# Nanobody design against a YdeI/OmpD-associated bacteriocin-protection protein

Target, a bacterial YdeI/OmpD-associated bacteriocin-protection protein: MSKKVTFDAVIIQHGNMNAGYVKFPYDVQELYGVKGQVKVKALIDGKVTYRGSLAKMATPFHVLGITQAIRKELGKELGDTIHIVLEQDKEPREVILPQEVIALFSKHPKAKAFFDKLSYTDRKEYIVWITSAKREETKQNRLNLLIEKLENGRKLNDK

Starting nanobody, numbered sequentially like the target: EVQLVESGGGLVQAGGSLRLSCAASGSISGLFAMGWYRQAPGKQRVVVASILGGGTIYYSNSVKGRFTISRDNAKNTVYLQMNSLKPEDTAVYYCWLLDLEFRQYWGQGTQVTVSS

All structures and outcomes here are computed, and none has been confirmed by experiment.

## 1. L31W

L31W, in CDR1, is predicted to be harmful. The nanobody has no reliable placement on the target with either leucine or the larger tryptophan, so contacts cannot explain the decline. The starting design remains the baseline.

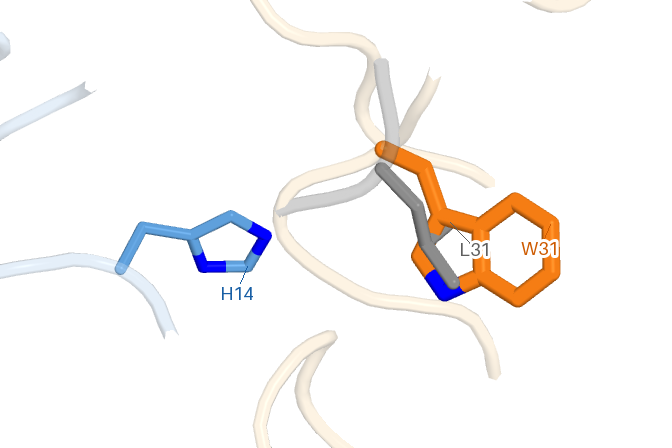
L31W near target His14, with the old binder overlaid on the new pose, the old side chain gray, the new one orange and target residues blue. Each close-up shows one of several predicted models, with close polar atoms joined by dashes; some don't hold up in repeat predictions, and the text doesn't count them.

## 2. G54D

With G54D in CDR2, the candidate outperforms the baseline in silico by a wide margin. A defined binding pose emerges, in which the new Asp54 hydrogen-bonds to target His14. The carboxylate suits a histidine donor, and replacing glycine may also steady the loop. This becomes the baseline.

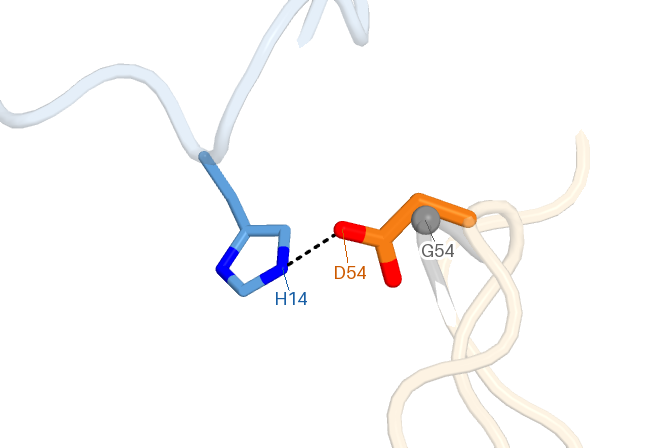
G54D beside target His14.

## 3. F102Y

The CDR3 change F102Y is predicted to be very harmful. Binder Phe102 rests against target Ala19, Gly20, Tyr21 and Gly65, whereas the tyrosine candidate cannot be placed reliably. This close-fitting patch probably lacks room or a partner for the added hydroxyl. Phe102 stays.

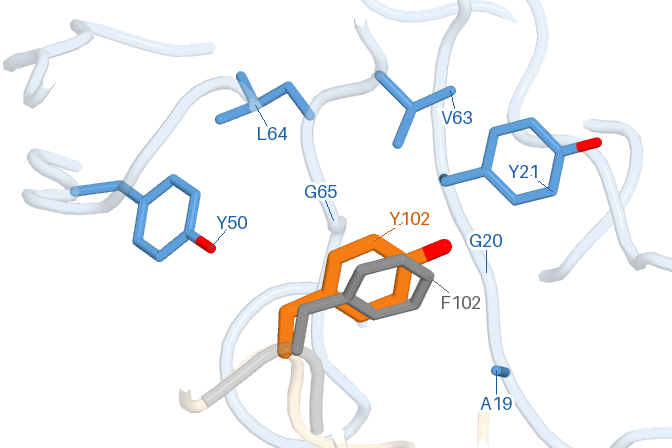
F102Y overlaid on the baseline pose, with target Ala19, Gly20, Tyr21 and Gly65.

## 4. D54G, R103E and Q104D

Combining D54G in CDR2 with R103E and Q104D in CDR3 underperforms severely in silico, and the pose becomes uncertain. In the baseline, Asp54 bonds to target His14, Gln104 lies against target Gln37, and Arg103 has no consistent partner. Returning to Gly54 could be enough to explain the loss, but the CDR3 changes may contribute. None is kept.

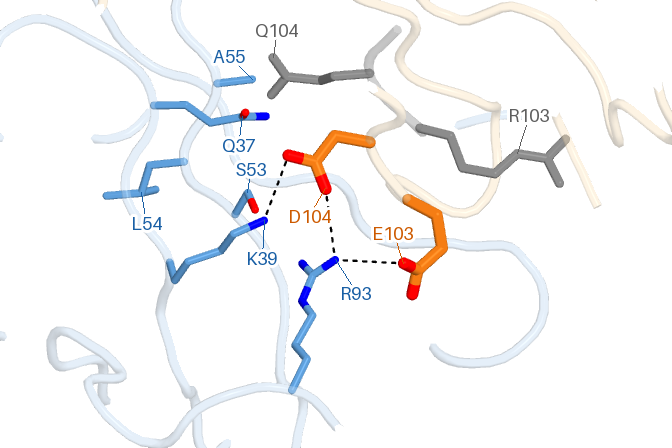
Q104D and R103E, with target Gln37, Lys39, Leu54 and Ala55.

## 5. L52Y

L52Y, in CDR2, is predicted to be strongly harmful. Binder Leu52 makes nonpolar contact with target His14 and Met57, and with tyrosine no dependable pose remains. The contacts do not show why the ring fares poorly in this background. The baseline stands.

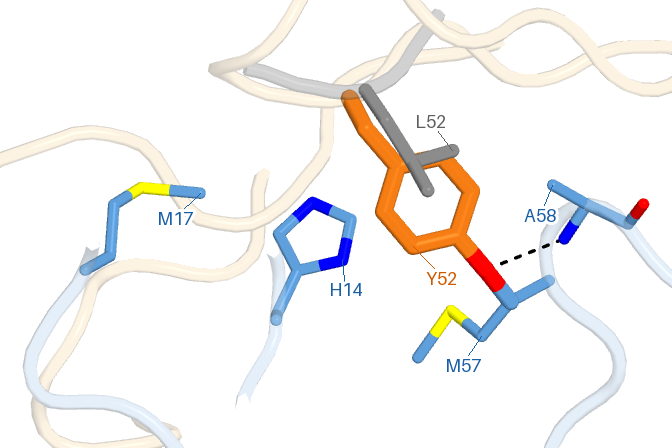
L52Y with target His14, Met17, Met57 and Ala58.

## 6. D54S, Y58L and L100V

A candidate carrying D54S and Y58L in CDR2 and L100V in CDR3 underperforms in silico. The pose survives, with Leu58 covering target Met57, Ala58 and Thr59 as tyrosine did, and Val100 meeting target Met17 and Ala19 as leucine did.

Ser54, however, does not keep the bond to target His14, which the backbone of binder Phe32 picks up. Phe32 also loses target Met17, and binder Phe102 loses target Ala19 and Gly20. These losses plausibly explain the decline, though no single change can be blamed. All are dropped.

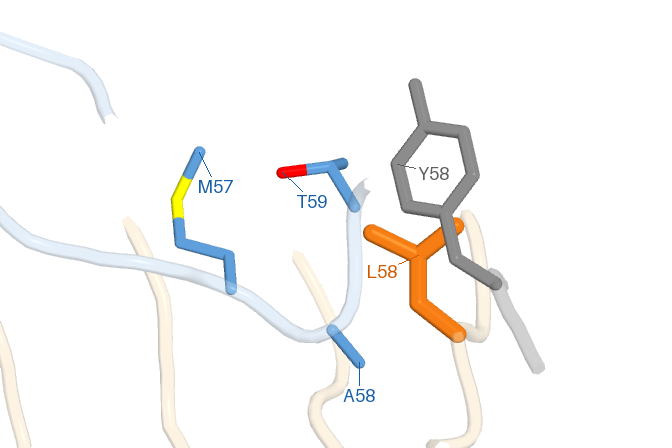
Y58L against target Met57, Ala58 and Thr59.

## 7. S50E, Y58F and L100G

Together, S50E and Y58F in CDR2 and L100G in CDR3 are predicted to be very harmful. No clear pose remains. Binder Ser50 sits against target Met57 and bonds to its backbone, a site that may not accept a long, charged glutamate. Gly100 removes the side chain that meets target Met17 and Ala19, while Phe58 preserves the ring that covers target Met57 to Thr59. The effects cannot be separated, and the baseline is retained.

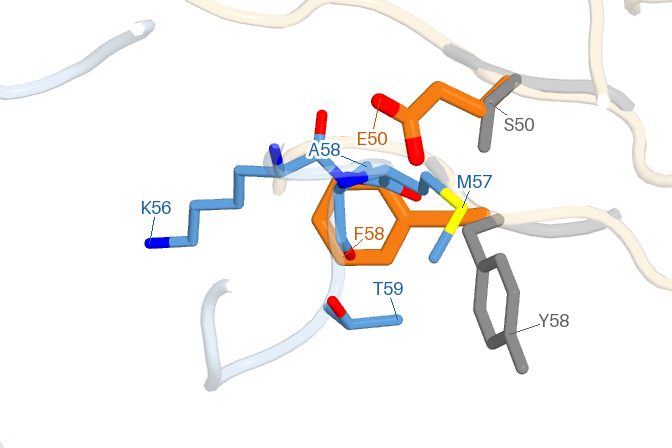
Y58F and S50E overlaid on the baseline pose, with target Lys56 through Thr59.

## 8. A33T and E101Y

Pairing A33T in CDR1 with E101Y in CDR3 underperforms heavily in silico. In the baseline, Ala33 only grazes target Met57, and Glu101 brushes target Thr67 and Gln68. With the bulkier replacements, the placement becomes unreliable. Crowding is possible, but such light contacts do not identify a cause. Neither change is kept.

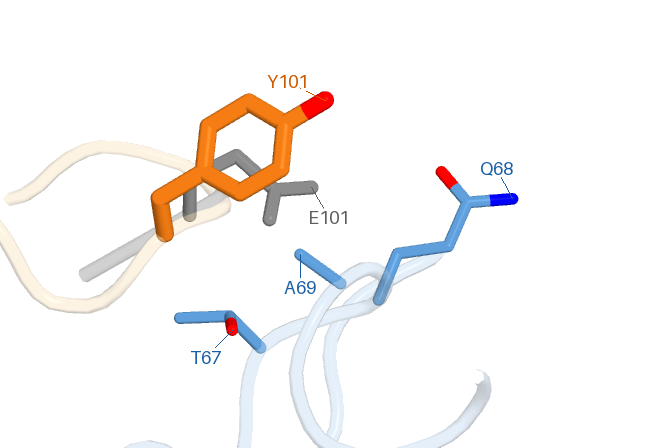
E101Y overlaid on the baseline pose, with target Thr67, Gln68 and Ala69.

## 9. R103E

On its own, R103E in CDR3 is predicted to be harmless, leaving performance about level. Neither arginine nor glutamate engages the target consistently, which probably explains why reversing the charge matters so little. This points to D54G or Q104D as the trouble in candidate 4. The baseline keeps Arg103.

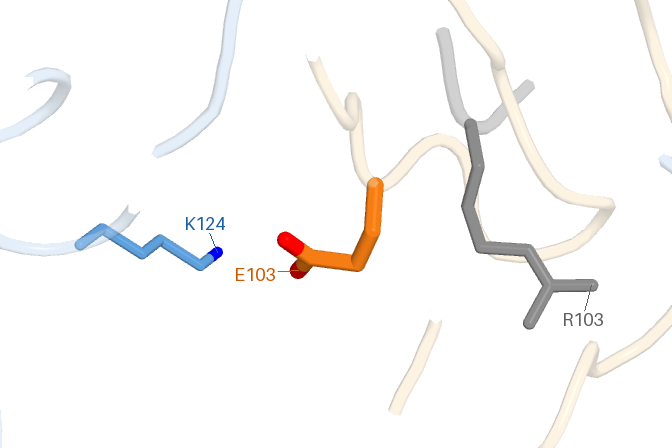
R103E with target Lys124.

## 10. I57T and Y58S

The CDR2 pair I57T and Y58S is predicted to be helpful. Binder position 57 has no lasting target contact before or after. Ser58 touches only target Ala58, giving up the tyrosine's reach to Met57 and Thr59, and binder Ser50 moves its hydrogen bond from the backbone of target Met57 to that of Ala58. A smaller side chain may let CDR2 settle differently, although neither change is isolated. Both enter the baseline.

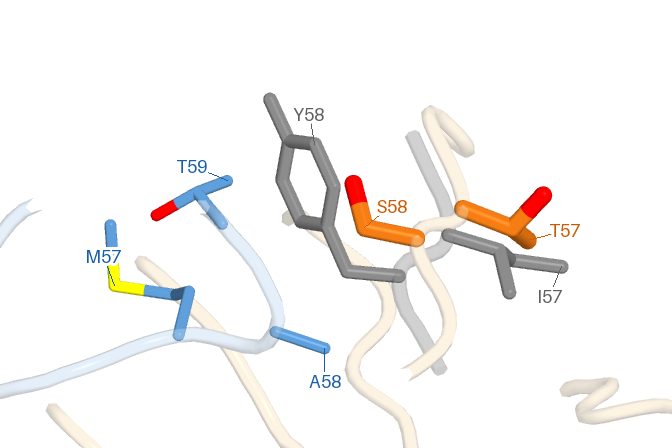
Y58S and I57T, with target Met57, Ala58 and Thr59.

## 11. L31I, L52Y and L98V

With L31I in CDR1, L52Y in CDR2 and L98V in CDR3, the candidate outperforms the baseline in silico. Ile31 skims target Met17 as leucine did, Tyr52 keeps the contacts with target His14 and Met57, and the shorter Val98 loses target Ala55.

The gains appear elsewhere in CDR2: Asp54 now touches target Met17, Thr56 hydrogen-bonds to target His14, and Ser58 bonds to the backbone of target Ala58. Since L52Y alone was harmful in candidate 5, its effect seems to depend on the other changes, perhaps on space freed at binder position 58. All three carry forward.

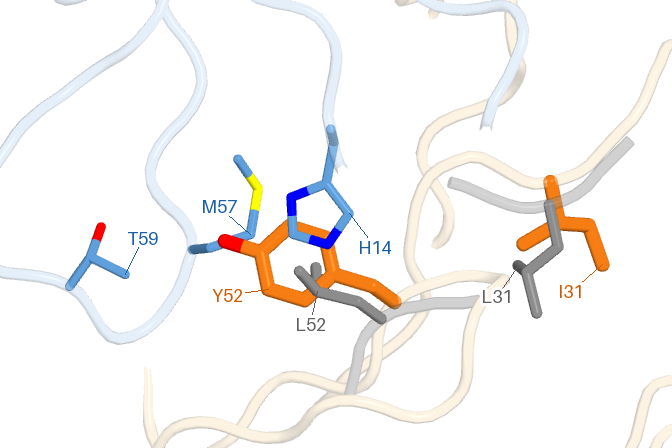
L52Y and L31I, with target His14, Met57 and Thr59.

## 12. S58Q

S58Q, in CDR2, is predicted to be helpful. Binder Gln58 still lies against target Ala58 but lacks the serine's hydrogen bond to that backbone. The contacts do not account for the gain, though they suggest this bond is dispensable. Gln58 joins the baseline.

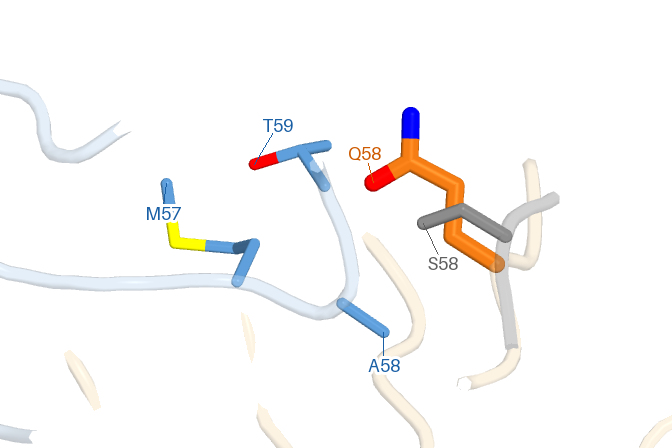
S58Q beside target Met57, Ala58 and Thr59.

## 13. Y52L and D54G

Restoring two starting CDR2 residues through Y52L and D54G underperforms sharply in silico. The baseline's Tyr52 meets target His14 and Met57, and its Asp54 bonds to that histidine, but this candidate has no settled pose. Leu52 supported a pose earlier, whereas no Gly54 design has, making D54G the likelier cause. The baseline is unchanged.

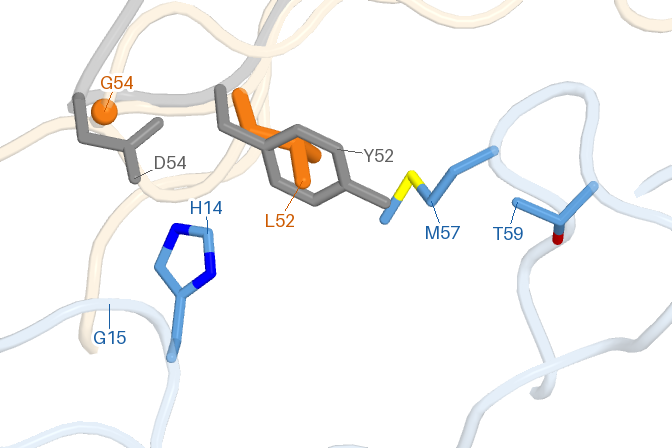
Y52L and D54G, with target His14, Gly15, Met57 and Thr59.

## 14. Y52W

Enlarging the CDR2 ring with Y52W is predicted to be very harmful. Trp52 keeps target His14 and Met57 and also reaches target Tyr21, but binder Phe32 loses His14. Binder Val47 shifts from target Met57 to Lys56, and the bond from binder Ser50 returns from target Ala58 to the Met57 backbone. The indole appears to gain contact by disturbing its neighbors. Tyr52 stays.

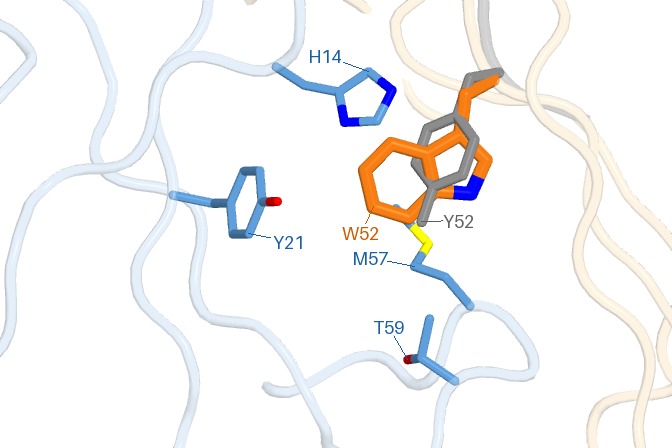
Y52W among target His14, Tyr21, Met57 and Thr59.

## 15. F32V and S50G

F32V in CDR1, combined with S50G in CDR2, underperforms by a large margin in silico. The pose is no longer dependable. Binder Phe32 spans target His14, Met17, Ala19, Tyr21 and Met57, a surface valine is probably too small to cover. Gly50 removes the hydroxyl that bonds to the backbone of target Ala58. Either loss could be responsible, and neither change is kept.

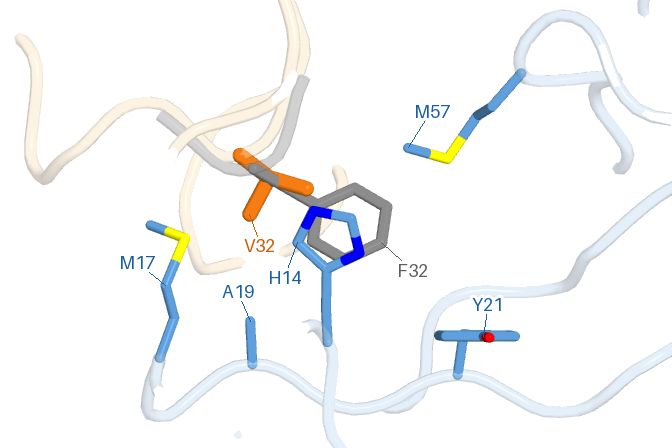
F32V with target His14, Met17, Ala19, Tyr21 and Met57.

## What the target wants from a binder

The best design is candidate 12, which carries L31I, L52Y, G54D, I57T, Y58Q and L98V. It far outperforms the start in silico and has a confidently predicted interface.

Final sequence: EVQLVESGGGLVQAGGSLRLSCAASGSISGIFAMGWYRQAPGKQRVVVASIYGDGTTQYSNSVKGRFTISRDNAKNTVYLQMNSLKPEDTAVYYCWLVDLEFRQYWGQGTQVTVSS

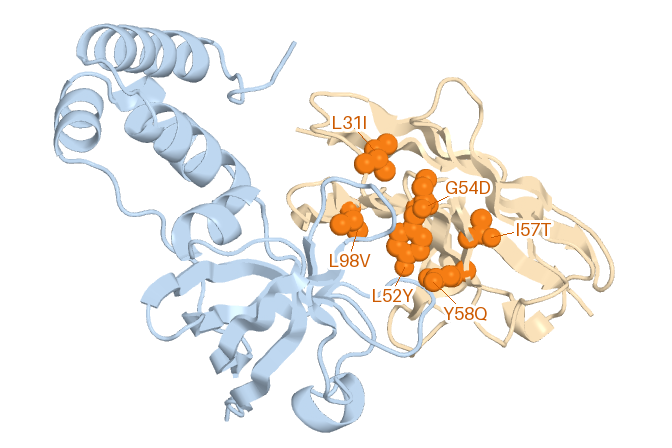
The final complex, with the target pale blue, the binder pale orange and side chains that differ from the start as orange spheres.

The predictions favor a binder organized around target His14 and Met57. The histidine takes hydrogen bonds from binder Asp54 and Thr56, with aspartate the best residue tried at 54. The methionine is surrounded by binder Phe32, Ala33, Val47, Ser50, Tyr52 and Trp96. Phenylalanine suits binder positions 32 and 102, over the patch around target Ala19 and Tyr21, although only 102 was tested alone. Beside target Ala58, the favored arrangement is a small hydrogen-bond donor at binder position 50 and glutamine at 58.

The modelled interface also uses the nanobody framework, which was never varied. Tyr37 bonds to the backbone of target Lys56, Gln44 to those of target Gly33 and Lys35, and Trp106 to target Gln37. In CDR3, Gln104 bonds to the backbone of target Leu54. Binder Glu1 sits near the like-charged target Glu125, a possible but untested liability.

The predictions argue against glycine at binder position 54, tyrosine at 102 and tryptophan at 52, and more tentatively against shrinking Phe32 or replacing Ser50. Binder position 103 accepts either charge, while Tyr52 is favored only alongside the other retained changes.